Q: What is the starting design, and how does it sit on its target?

A: It is a nanobody against a toxin C-terminal domain-containing protein from Eubacteriales, possibly just one domain of that protein. All structures here are computed, and every verdict on binding comes from a prediction rather than a measurement.

The target sequence: MTKQRQIRIKYTNKEIKQVAAELGHTLTNYRTFNDQLIFTDGKNFISHDIDQHNGGFWKVAKSVKKLNSKDKRYGTFSRDLKTRIGG

The starting nanobody: QVKLEESGGGLVQAGGSLRLSCAASERSSSSYAMAWFRQAPGAEREFVAVINLVDGSTYYADSVKGRFTISRDNAKVTVYLQMNNLKREDTAVYFCAVKTSYLSVKRPENYNYWGQGTQVTVSS

Numbering runs sequentially along each chain, without an antibody scheme. The nanobody's Y32 in CDR1, V50, N52, S57 and Y59 in CDR2, and V105 in CDR3 gather around the target's F33, in a loop. Y59 also reaches target N34 and D35.

In CDR3, Y102 forms a backbone-to-backbone hydrogen bond with target R31 and rests against Y30 and the helical V64 and K65. L103 lies against target N29 and Y30. S104 meets R31 and hydrogen-bonds to D35, with which K106 forms a salt bridge.

Q: In the first trial, what happens to binding if we go with S31L and V54N?

A: It is predicted to improve, and this becomes the best design so far. Neither position, 31 in CDR1 or 54 in CDR2, keeps steady contact with the target before or after. The contacts don't explain the gain, and neither mutation can be credited separately.

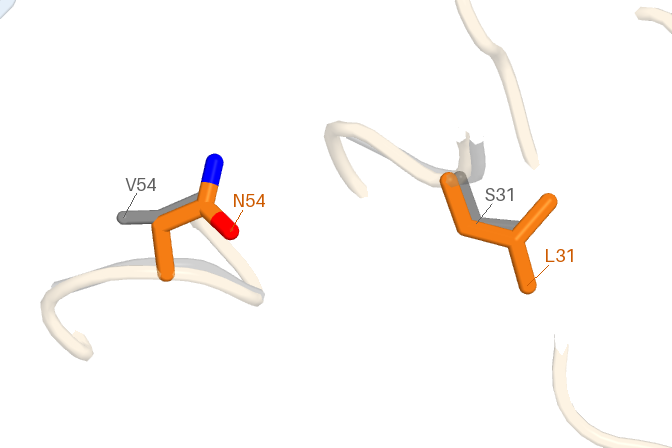
S31L and V54N, with old side chains gray and new ones orange; target residues, blue in these close-ups, are too distant to appear. Here and below, any dashes link polar atoms that lie close in one sampled model; the text follows the consensus of the predictions, so the two can differ.

Q: Does Y59I help or hurt?

A: Neither, by the prediction, so it is not kept. Isoleucine still meets target F33 and N34 but no longer reaches D35, and the nanobody's K106 loses its salt bridge to D35 too. Those contacts appear to be worth little overall.

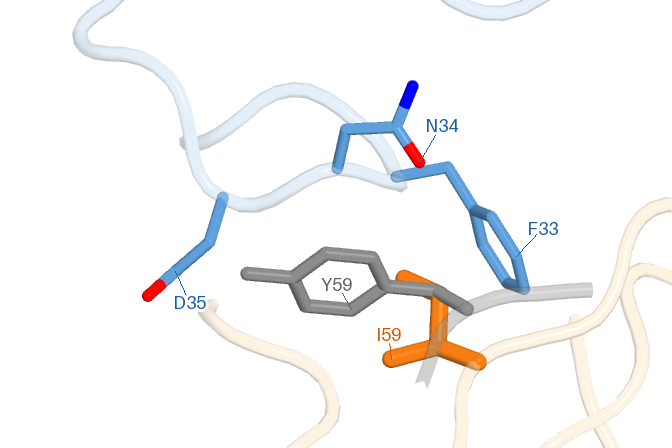
Y59I beside target F33, N34 and D35.

Q: If L103G were made, would binding to the target suffer?

A: Yes, predicted binding would suffer badly. The leucine lies against target N29 and Y30, while the glycine variant cannot be placed on the target reliably. Removing the side chain probably costs that packing, and glycine may also loosen CDR3.

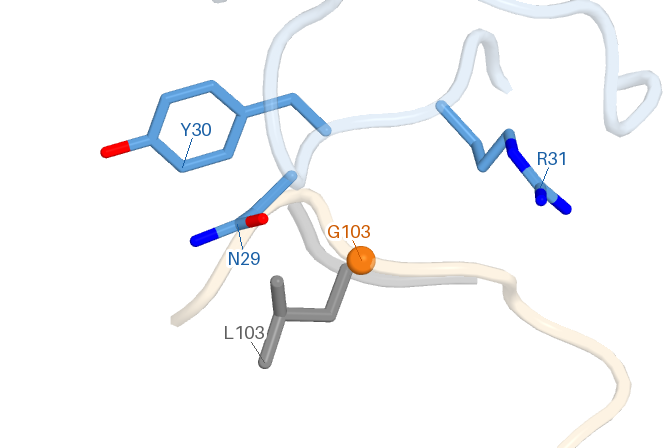
L103G with target N29, Y30 and R31.

Q: What happens if we go with L103V instead?

A: Predicted binding gets weaker, though less so than with glycine, and leucine stays. Valine keeps the contact with target N29 but loses Y30. Greasiness alone seems insufficient: the side chain probably needs the length to reach that aromatic ring.

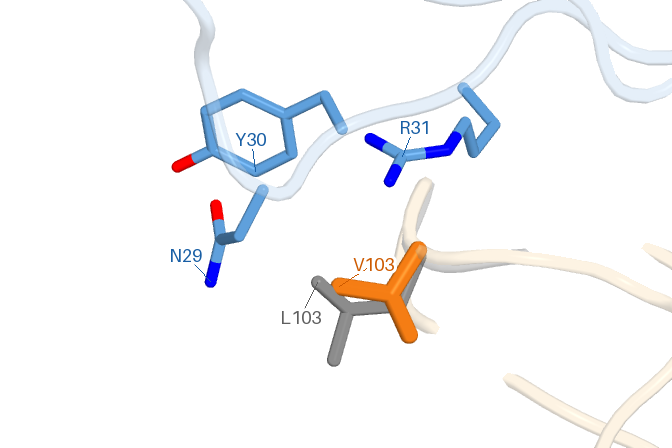
L103V with target N29, Y30 and R31.

Q: Does V50D help or hurt?

A: It hurts predicted binding greatly and is dropped. Valine sits against target F33, and with aspartate no dependable binding arrangement emerges. A likely reason is that a carboxylate buried beside a phenyl ring gives up water without gaining a polar partner.

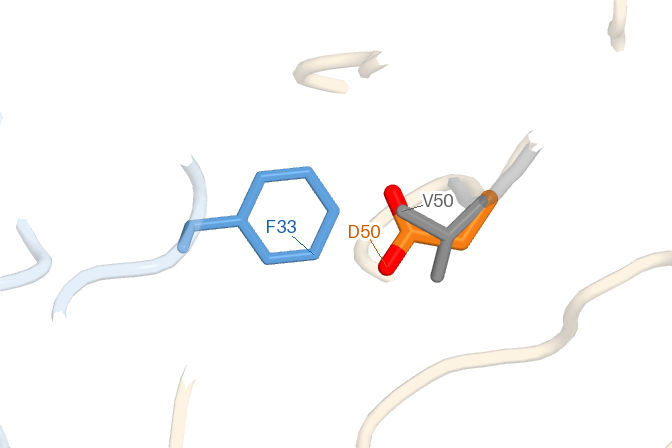
V50D near target F33, with the variant laid onto the earlier design's pose.

Q: If A33G and D55E were made, would binding suffer?

A: No, it would be expected to hold steady, and the pair is not adopted. The nanobody's residue 33 only grazes target F33 either way. D55 brushes target N68, whereas the longer glutamate meets S69 and hydrogen-bonds to it. The nanobody's Y32 also gains a hydrogen bond to N68. Such exposed bonds may add little because water competes for them, or the glycine may offset a gain.

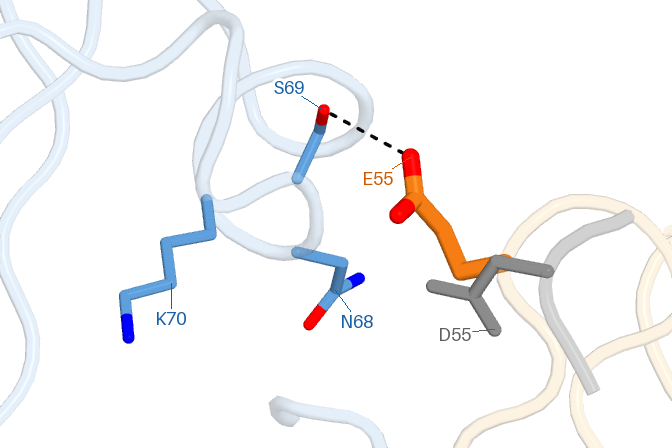
D55E near target N68, S69 and K70.

Q: What happens to binding if we go with Y59I and K106L together?

A: The prediction improves, making this the best design so far. I59 again meets target F33 and N34. L106 rests against target D35 without the lysine's salt bridge, and the nanobody's Y32 eases away from F33.

Since Y59I alone is neutral, the gain points to K106L, at least alongside I59. With I59 the lysine loses its salt bridge anyway, so leucine may be supplying packing in place of an idle charge.

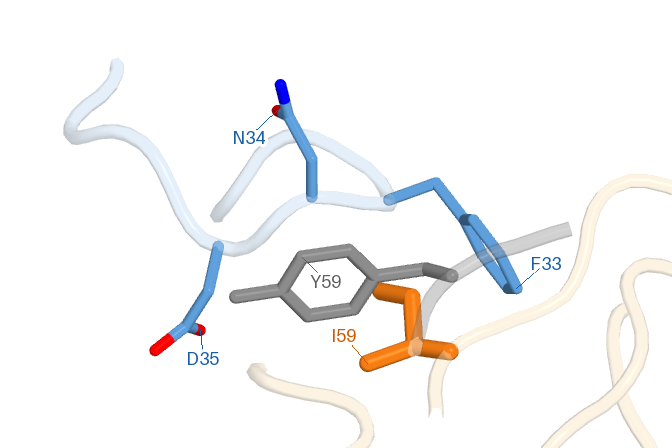
Y59I beside target F33, N34 and D35.

Q: Do L103G and L106K help or hurt?

A: They hurt severely in the prediction and are not kept. The leucines meet target N29 and Y30, and D35, respectively, but the variant has no trustworthy placement. L103G alone does similar damage in an earlier design, so this says little about the lysine.

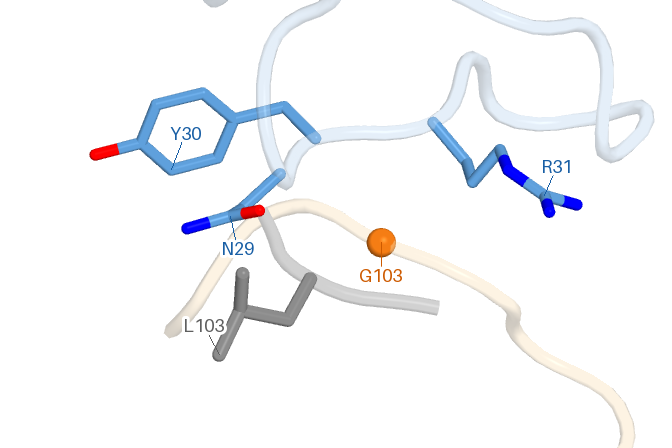
L103G with target N29, Y30 and R31.

Q: If N112D were made, would binding suffer?

A: No, computed binding would stay about level, and asparagine remains. This CDR3 position has no lasting target contact with either residue, so the added charge has no evident partner there.

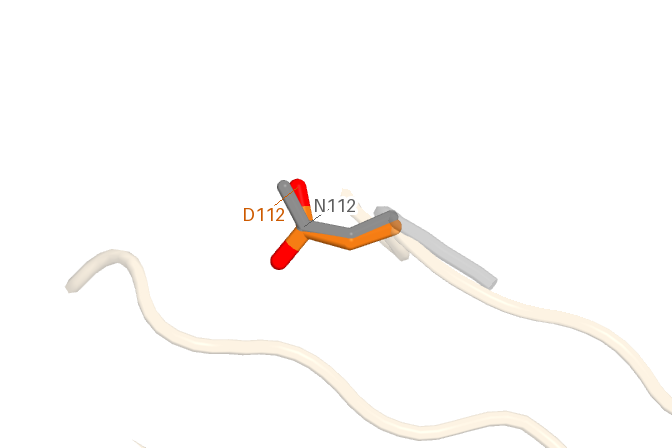
N112D, with no target residue near enough to draw.

Q: What happens if we go with Y32W and V105S?

A: Predicted binding gets much weaker, so both are dropped. The nanobody's Y32 only skims target T32, F33 and N68, and tryptophan settles more firmly against F33. Meanwhile, serine at 105 trades valine's close fit with F33 for glancing contact with F33 and D35. Losing that nonpolar packing is a plausible cause, but the bulky tryptophan could contribute.

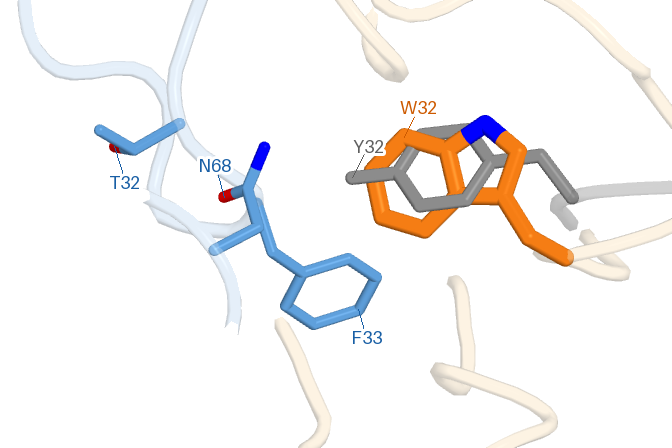
Y32W near target T32, F33 and N68.

Q: Does K99L help or hurt?

A: It helps predicted binding and gives a new best design so far. Neither residue at this position, near the start of CDR3, holds a steady target contact, but the nanobody's Y32 returns to lie against target F33. The effect looks indirect, perhaps through leucine supporting the loops around that ring.

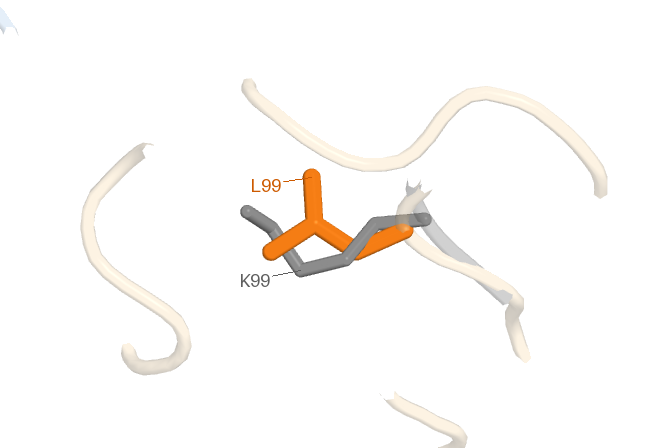
K99L, with the old nanobody laid onto the new pose and no target residue near enough to draw.

Q: If I59R and L103D were made, would binding suffer?

A: Yes, modelled binding would fall sharply, and neither is kept. I59 by now rests only against target F33; arginine adds contact with N34 and a hydrogen bond to F33's backbone. The nanobody's Y32 and N52 gain hydrogen bonds to the backbones of target F33 and N68 respectively, and Y32 also leans on N68.

However, D103 loses target Y30 and merely brushes N29 and R31, while S104 loses its packing with R31 and L106 with D35. Given the glycine and valine results, L103D is the likelier cause, though it is not isolated. The new hydrogen bonds don't rescue the design.

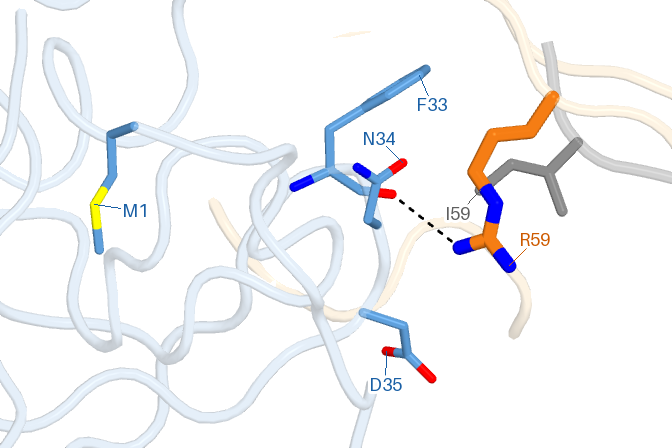
I59R near target M1, F33, N34 and D35.

Q: What happens to binding if we go with I51Y and T58F?

A: Nothing really; the prediction is roughly unchanged, and they are not carried forward. Both CDR2 positions are only at the fringe of target F33, before and after. The new rings probably aren't oriented to use it.

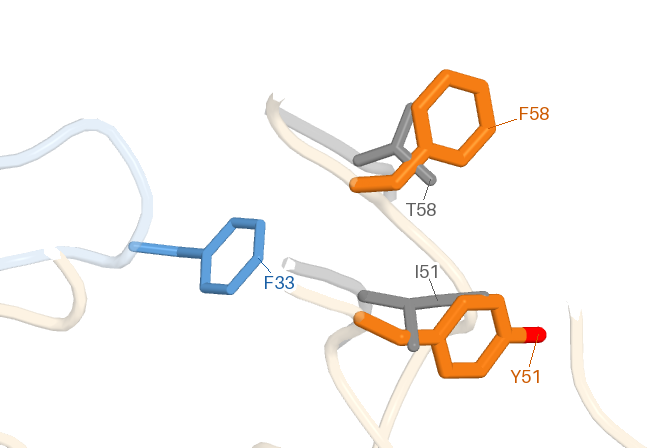
I51Y and T58F with target F33.

Q: Do N52T and L106V help or hurt?

A: They hurt predicted binding a great deal and are set aside. Threonine still meets target F33, as asparagine does, but the shorter valine loses leucine's contact with D35. The nanobody shifts on the target, and its Y32 loses its fit against F33. Both new residues branch next to the backbone, which could disturb the loops, and either might be responsible.

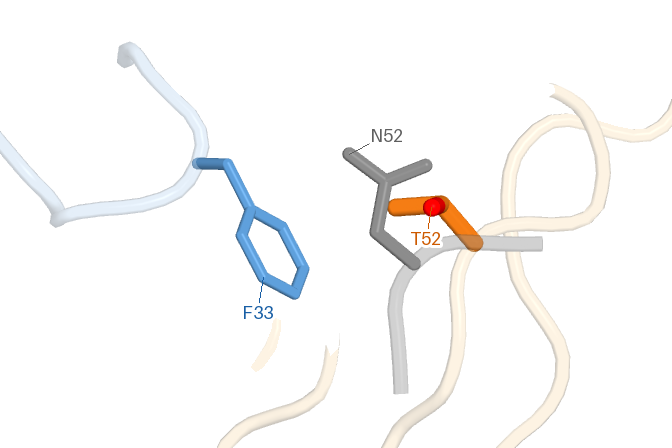
N52T beside target F33.

Q: If S104N and V105M were made, would binding suffer?

A: Yes, it would be expected to suffer heavily, so the originals stay. S104 meets target R31 and hydrogen-bonds to D35, and V105 sits against F33. The variant gives no convincing complex. Larger side chains may crowd this stretch, but their separate effects are unknown.

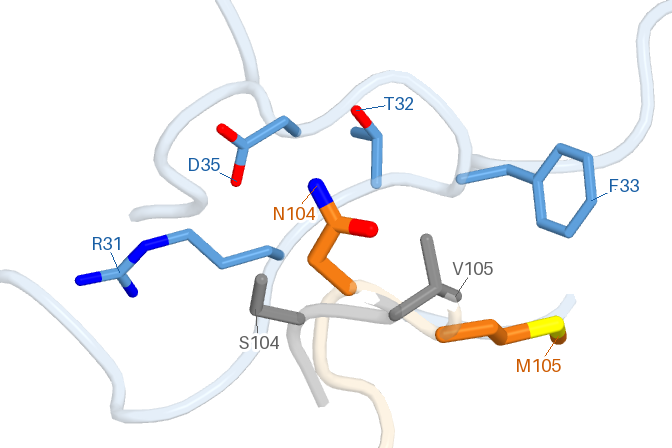
S104N and V105M with target R31, T32, F33 and D35.

Q: What happens if we go back with I59Y and L106K?

A: Predicted binding gets weaker, and the best design so far stands. Lysine restores the salt bridge to target D35, but tyrosine only grazes F33, where isoleucine fits closely. This agrees with the earlier gain from the opposite swap: the nonpolar pair seems to serve better than the pair with the salt bridge.

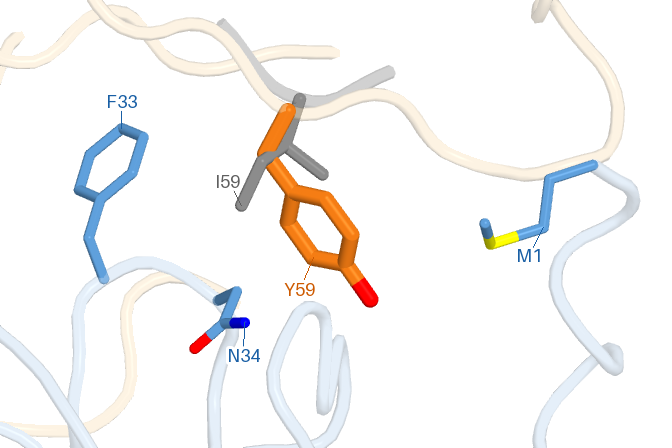
I59Y near target M1, F33 and N34.

Q: Which design is best overall?

A: The one carrying S31L, V54N, Y59I, K99L and K106L. It is predicted to bind far better than the start, with moderate confidence in the modelled interface.

Its sequence: QVKLEESGGGLVQAGGSLRLSCAASERSSSLYAMAWFRQAPGAEREFVAVINLNDGSTIYADSVKGRFTISRDNAKVTVYLQMNNLKREDTAVYFCAVLTSYLSVLRPENYNYWGQGTQVTVSS

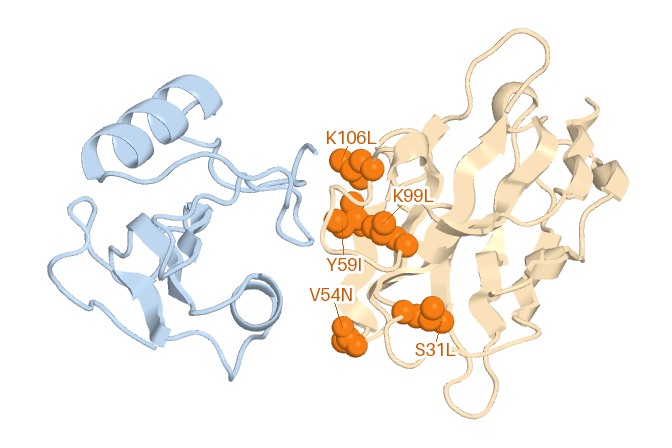
The final complex, with the target pale blue, the nanobody pale orange and side chains that differ from the start as orange spheres.

Q: What does this target want from a binder?

A: The predictions favor a snug, uncharged pocket around target F33, formed by the nanobody's Y32, V50, N52, S57, I59 and V105. They also favor a CDR3 that follows the target's loop. There Y102 bonds to the R31 backbone and rests against V64, K65 and N68, L103 reaches N29 and Y30, and the small S104 hydrogen-bonds to D35. Beside D35, leucine at 106 is preferred to lysine when paired with I59. Leucine at 99 and the L31 and N54 pair are favored without steady target contact.

The predictions argue against a charge at 50 or a shorter side chain at 103. Less certainly, since these come in pairs, they disfavor replacing N52, S104 or V105, enlarging Y32 and shortening L106. Extra hydrogen bonds or a salt bridge are not expected to make up for lost packing.